The target is the hydrogenase maturation factor HypA from Bacteroidota.

Target sequence: MHELSIVMGIIDIAKKELKRAELSKIETIELEIGTLSGVEFEAFDFAWKIAVNDTVLEKAECNINRIEAKAKCVSCGHIFKTSSVFDQCPKCNELFSEILSGKELRVKSLTAS

Starting minibinder sequence: QKRIIPRFYLLYNEAFLMQILDAAERFEAAGEHEKAERFRENYEMNRKRQEEEIAAERARAAQ

Predicted starting complex, target first:
């Protein structure tokens, strides 16, 4: 499961950062997950609940910031909201764009004690 | 209570990359071979960029 692999990666980051900070408990973890990341939120939630048991994240509050997808046309430079990797530029119909946001999959911050 | 900005914060996102390959496969199936090839090239560019970004993060974190 893709989402389970992601959650395991988040747990690994949390372990490393807790150890590096020389703290014992994670209170909250803040994630940034873009709308084009390919993360299925229902599956992510399921994977989280299973995987965090008996880890540093078991009791942590998980806050997800969903980031909307924006693209820049490679031809005319127009910036537009996008819902897929193949949406055409609304100004010039160019098929290809640079994804400026929406593919995020990262840990933004932790709080610990 | 302490707020931590992690040094290891990027996650490899195979699902995003697979969306690009899926688009290429859809264009290929529709006979749009040039568009399919452009999407395959876009896939390789994004895969390489993601790998480079993660490698750079790990190099910074090792200091």
């Amino acid at each position: 499961m893709h989402e389970l692999s992601i959650v395991m990666g988040i747990i690994d980051i949390a372990k490393k950062e807790l150890k590096r900070a020389e703290l014992s408990k994670i209170e909250t973890i803040e994630l940034e997950i873009g709308t084009l990341s390919g993360v299925e939120f229902e599956a992510f939630d399921f994977a989280w609940k299973i995987a965090v048991n008996d880890t540093v994240l078991e009791k942590a509050e998980c806050n997800i910031n969903r980031i909307e997808a924006k693209a820049k046309c490679v031809s005319c430079g127009h910036i537009f909201k996008t819902s897929s990797v193949f949406d055409q530029c609304p100004k010039c119909n160019e098929l290809f764009s640079e994804i400026l946001s929406g593919k995020e999959l990262r840990v933004k911050s932790l709080t610990a004690s | 209570q302490k707020r931590i900005i992690p040094r290891f914060y990027l996650l490899y996102n195979e699902a995003f990359l697979m969306q690009i390959l899926d688009a290429a496969e859809r264009f290929e199936a529709a006979g749009e071979h040039e568009k399919a090839e452009r999407f395959r090239e876009n896939y390789e560019m994004n895969r390489k960029r993601q790998e480079e970004e993660i490698a750079a993060e790990r190099a910074r974190a090792a200091q």

Every structure and binding outcome described here is computed, not measured in an experiment.

## Variant 1: A15G

For this binder, A15G is predicted to help binding. A15, in the binder's first helix, rests against target H2 and G38, whereas glycine only grazes that patch. Nearby, binder F16 gains contact with target S37 and I99, and binder N13 moves its hydrogen bond from the backbone of target S37 to that of K103. Removing the methyl group may let the helix settle better, outweighing contacts lost at binder F8 and L10. This variant becomes the template, the design on which further substitutions are made.

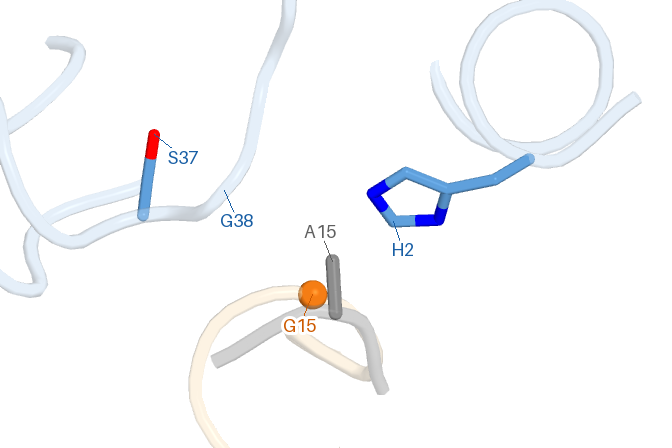
A15G beside target H2, S37 and G38, with the old side chain in gray, the new residue in orange and target residues in blue. The close-ups each come from a single predicted structure, whose polar contacts are dashed; only those that persist from model to model count as bonds in the text.

## Variant 2: Y9M

When you put Y9M into the binder, predicted affinity for the target holds. In the binder's N-terminal loop, Y9 lies against target R106, while methionine leans on K108 instead. Both keep a backbone hydrogen bond to target V107, which suggests that the main chain matters more here than the aromatic ring. The template keeps Y9.

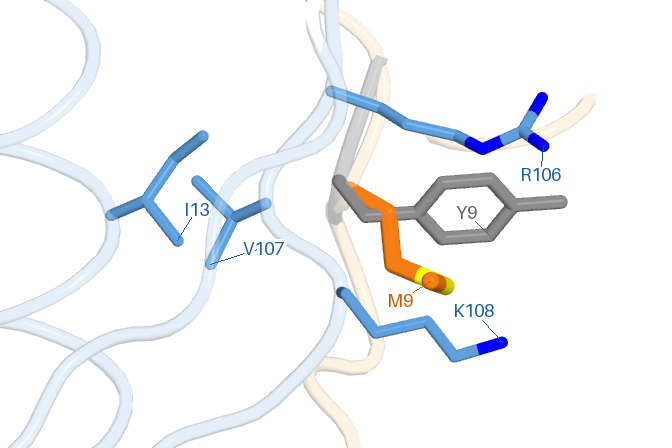
Y9M with target I13, R106, V107 and K108.

## Variant 3: L10P

On this prediction, L10P would make binding much weaker. The loop residue L10 only brushes target L105 and R106, and proline makes no steady contact. The larger change is on either side: binder Y9 and L11 lose their backbone hydrogen bonds to target V107 and L105. Proline restricts backbone angles, and in this template it appears to pull its neighbors out of their pairing with the target strand. The substitution is set aside.

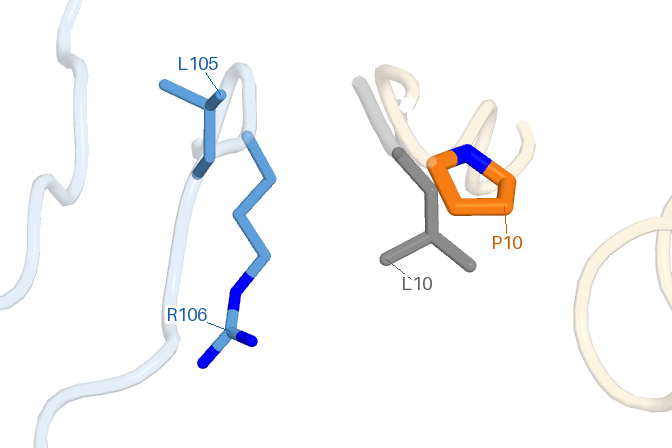
L10P beside target L105 and R106.

## Variant 4: K2R

For K2R, the predicted outcome is essentially no change in affinity. Near the binder's N-terminus, either residue touches target L23 and forms a backbone hydrogen bond with target A112. One long, positive side chain seems to serve as well as the other, and K2 stays.

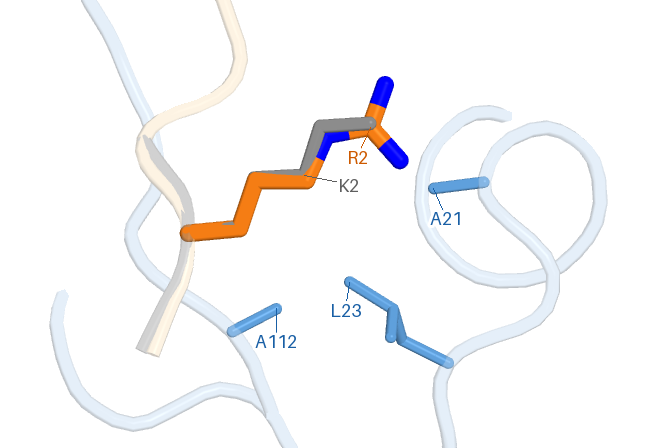
K2R with target A21, L23 and A112.

## Variant 5: R38V

R38V is expected to hinder binding. At this position in the binder's second helix, both arginine and valine contact target F96, so the contacts do not explain the loss. One possibility is that valine, which branches close to the backbone, supports the helix less well. The template retains R38.

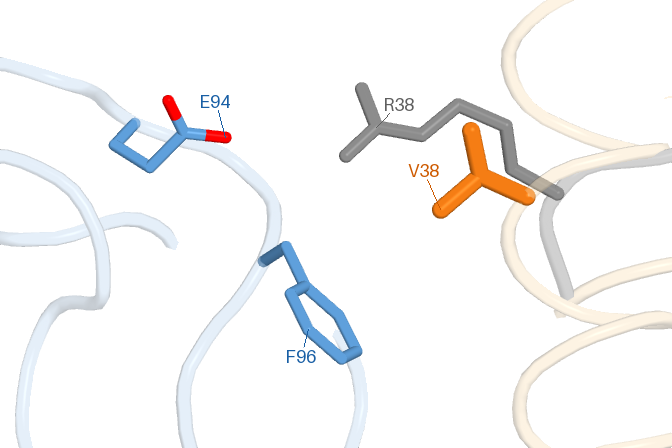
R38V near target E94 and F96.

## Variant 6: L11M

With L11M in the binder, modelled affinity holds. From the loop, L11 nestles against G9, I10 and I13 of a target helix and L105 of a target strand. Methionine covers much of this hydrophobic patch and adds target R106, but gives up G9 and the backbone hydrogen bond to L105. A flexible nonpolar side chain is apparently an adequate replacement, and the template is unchanged.

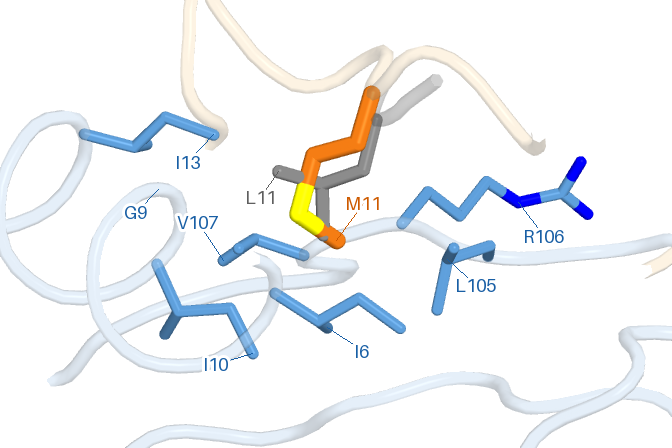
L11M among target residues including G9, I10, I13, L105 and R106.

## Variant 7: L10F

By this calculation, L10F would weaken binding. Leucine skims target L105 and R106, and the larger ring does no more than skim I13 and L105. Elsewhere, binder F8 gains a hydrogen bond to target E17, and binder R38 a salt bridge to target E94. The extra bulk finds little to hold, but the contacts give no clear reason for a loss. L10F is not carried forward.

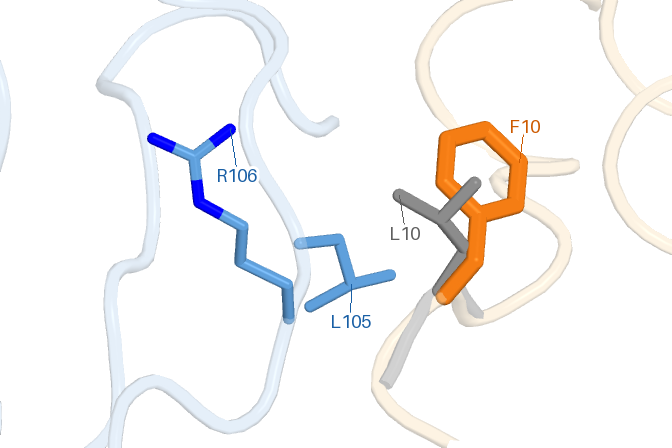
L10F beside target L105 and R106.

## Variant 8: N46W

The predicted outcome for N46W is about the same affinity. In the binder's second helix, N46 hydrogen-bonds to target K103. Tryptophan instead spreads across target E98, I99 and K103, while binder R49 gains a salt bridge to E98. The new contacts may roughly repay the lost hydrogen bond. N46 remains in the template.

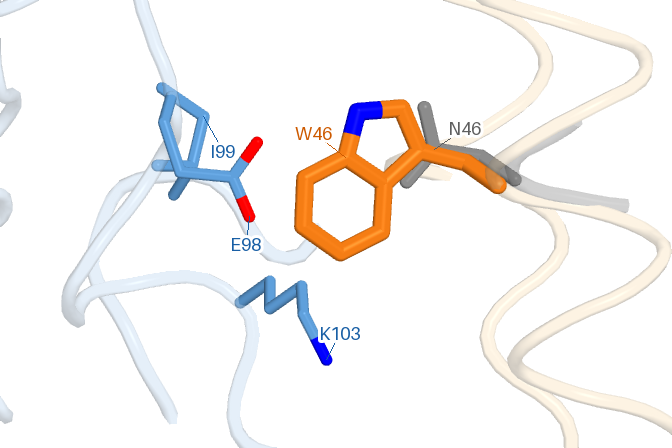
N46W with target E98, I99 and K103.

## Variant 9: F8P

For this binder, F8P is computed to help binding. F8, in the N-terminal loop, hardly reaches target I13 and E17, whereas proline sits against target K108. The preceding stretch rearranges: binder I4 gains contact with target E17 and A112, and binder I5 with E17. Meanwhile binder P6 leaves target E17 and V107, and binder R3 loses a salt bridge to target E30. Shedding a bulky, poorly engaged ring may let the loop fit better. The template is now A15G+F8P.

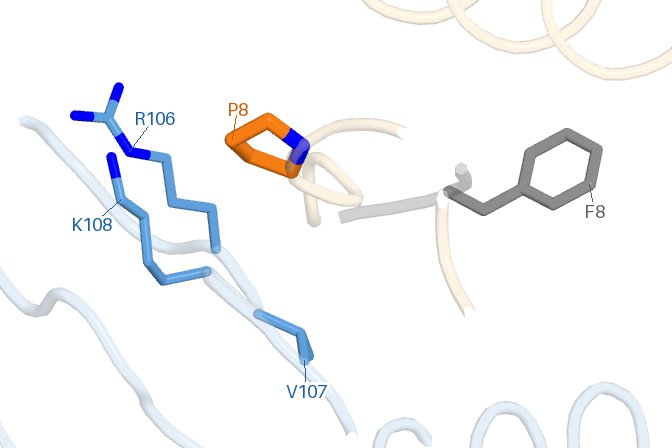
F8P with target R106, V107 and K108, the old binder laid onto the new pose.

## Variant 10: G15A

When you restore alanine with G15A, predicted affinity falls sharply. Glycine lightly touches target S37 and G38, while alanine presses on G38. Binder N13 switches its hydrogen bond from target K103 back to S37, and binder F16 loses target I99. This reverses changes seen with A15G and supports the inference that even a methyl group crowds this target loop. G15 stays.

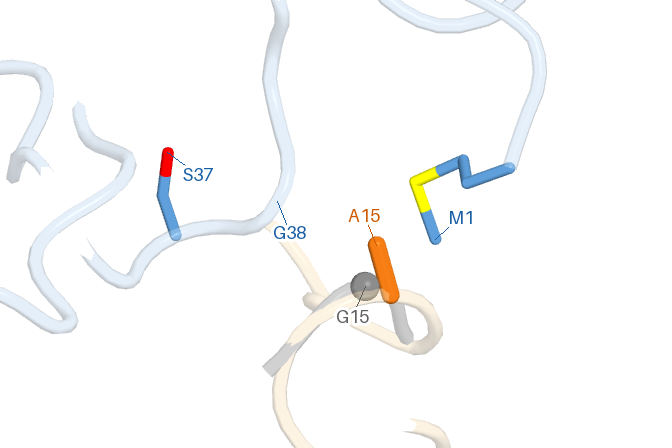
G15A beside target M1, S37 and G38.

## Variant 11: P8Q

On this prediction, P8Q would leave binding much the same. Glutamine trades proline's contact with target K108 for contact with target I13 and a hydrogen bond to K16, and the binder's loop contacts shuffle again. Since such different residues do comparably well, the gain from F8P may owe more to removing phenylalanine than to proline's rigidity. The template keeps P8.

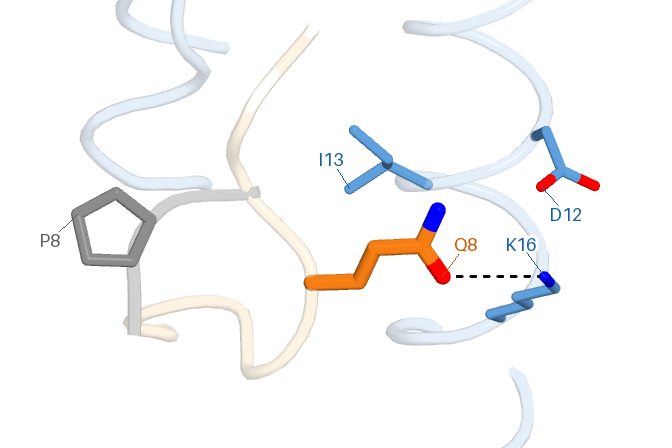
P8Q with target D12, I13 and K16, the old binder laid onto the new pose.

## Variant 12: N46K

For N46K, the predicted outcome is a large loss of affinity. The hydrogen bond to target K103 disappears, and lysine only grazes target S97. Binder F27 and F39 also lose contact with target L95 and F86, respectively. Uncharged asparagine and tryptophan are both accepted here, so repulsion from target K103 is a likelier cause than size. The template is unchanged.

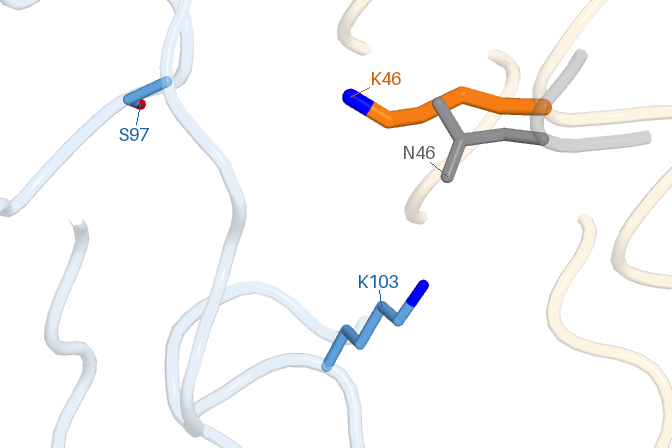
N46K near target S97 and K103.

## Variant 13: R38P

R38P is predicted to hinder binding severely. Proline touches target F96 just as arginine does, so the cause probably lies within the binder. Proline lacks the backbone NH that a helix needs for its internal hydrogen bonds. Together with R38V, this suggests that the position needs a good helix former, and R38 is retained.

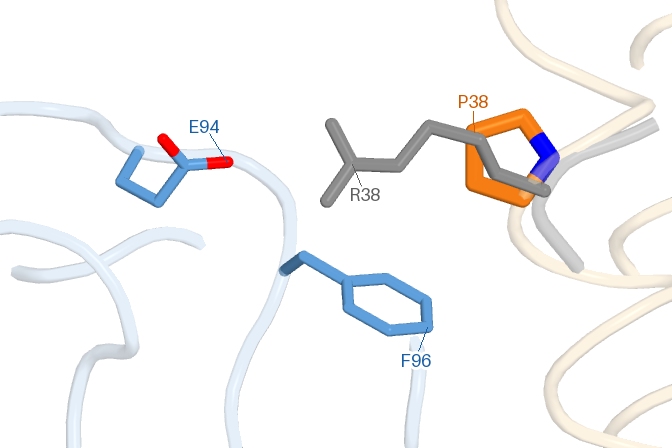
R38P near target E94 and F96.

## Variant 14: K35I

When K35I goes into the binder, computed affinity holds. Lysine and isoleucine each reach from the second helix to target L95. Lysine presumably makes this contact through its hydrocarbon stem, a role that isoleucine can fill without a charge. K35 stays in the template.

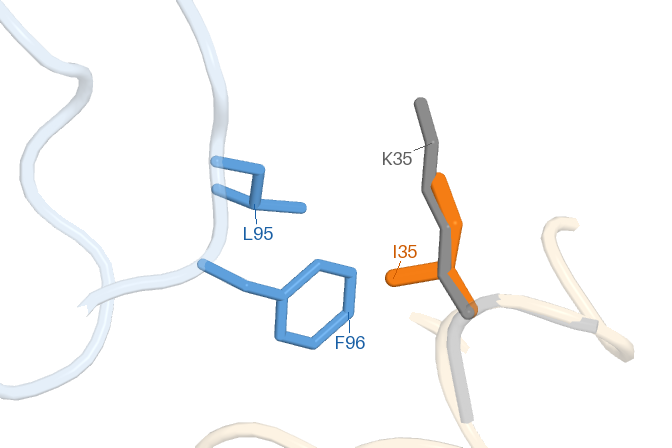
K35I with target L95 and F96.

## Variant 15: I4L

As modelled, I4L would make binding little different. The loop residue I4 lies against target E17, A21, L110 and A112, with a backbone hydrogen bond to L110. Leucine preserves all of this except the A21 contact, so the site seems to accept either branched hydrophobic shape. The template keeps I4.

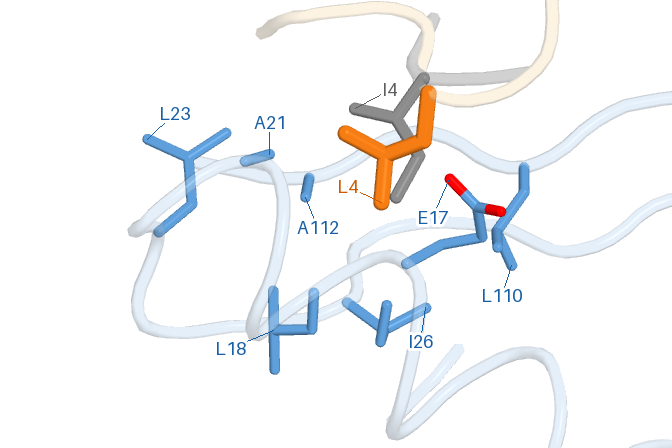
I4L among target residues including E17, A21, L110 and A112.

## Variant 16: F16H

The predicted outcome for F16H is a large loss of affinity. From the binder's first helix, F16 contacts target L36, S37, V85, I99 and K103, and its backbone hydrogen-bonds to S37. The histidine variant cannot be placed reliably, so its contacts are unknown. A smaller, more polar ring plausibly suits this largely hydrophobic site poorly. F16 is retained.

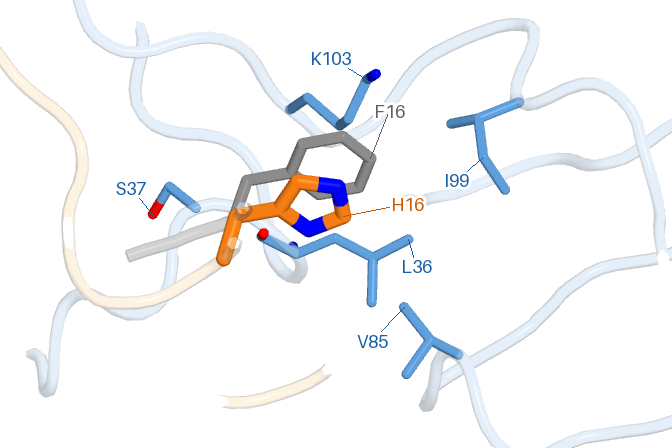
F16H with target L36, S37, V85, I99 and K103.

## Variant 17: L10P

For the binder as it now stands, L10P is predicted to help binding. L10 rests on target R106, while proline only brushes L105 and R106. Binder L11 gains contact with target G9 and I13, and binder K35 with target F96, although binder F16 loses target I99. This time, binder Y9 and L11 keep their backbone hydrogen bonds to the target strand.

The template differs from that of variant 3 only by F8P. The loop as reshaped by that substitution can apparently accommodate proline at position 10, perhaps seating L11 better. L10P is carried forward.

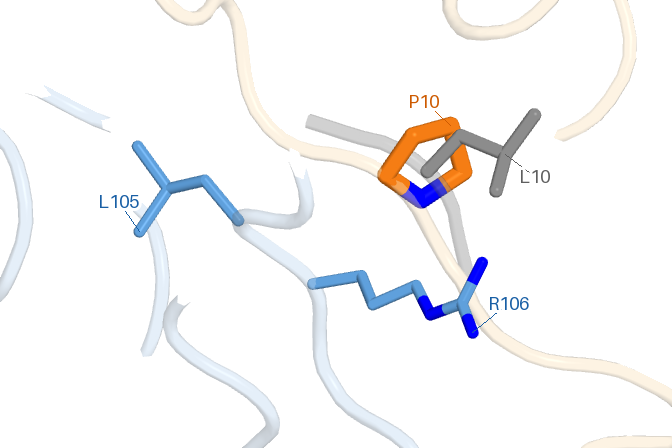
L10P with target L105 and R106.

## The resulting design

The best design overall is F8P+L10P+A15G. It is predicted to bind far better than the starting design, and its interface is modelled with confidence.

Final sequence: QKRIIPRPYPLYNEGFLMQILDAAERFEAAGEHEKAERFRENYEMNRKRQEEEIAAERARAAQ

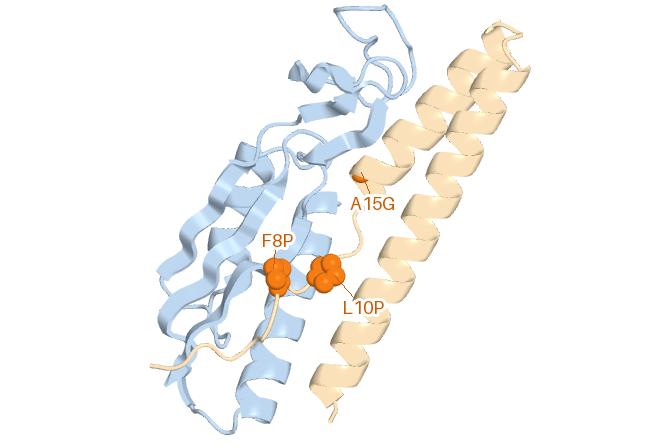
The whole final complex, with the target in pale blue, the binder in pale orange and the side chains that differ from the start as orange spheres.

## What HypA wants from a binder

The predictions favor an extended binder segment whose backbone pairs with the target strand: binder positions 2, 4, 9 and 11 bond to target A112, L110, V107 and L105, respectively. Hydrophobic side chains suit binder positions 4 (isoleucine or leucine) and 11 (leucine or methionine), while position 2 accepts lysine or arginine and position 9 tyrosine or methionine. Position 8 does better with proline or glutamine than with phenylalanine. At position 10, phenylalanine is disfavored in the one setting tried, and proline is favored alongside P8 but strongly disfavored alongside F8.

In the binder's helices, the predictions favor glycine at 15, facing target S37 and G38, and phenylalanine at 16, against target L36, V85 and K103. Binder F27 and F39, neither of them varied, join K35 and R38 in covering the hydrophobic patch of target F86, L95 and F96. Binder position 35 accepts lysine or isoleucine, 38 appears to need a helix former, and 46 an uncharged partner for target K103. The binder residues to avoid on these predictions are alanine at 15, histidine at 16, valine or proline at 38, and lysine at 46.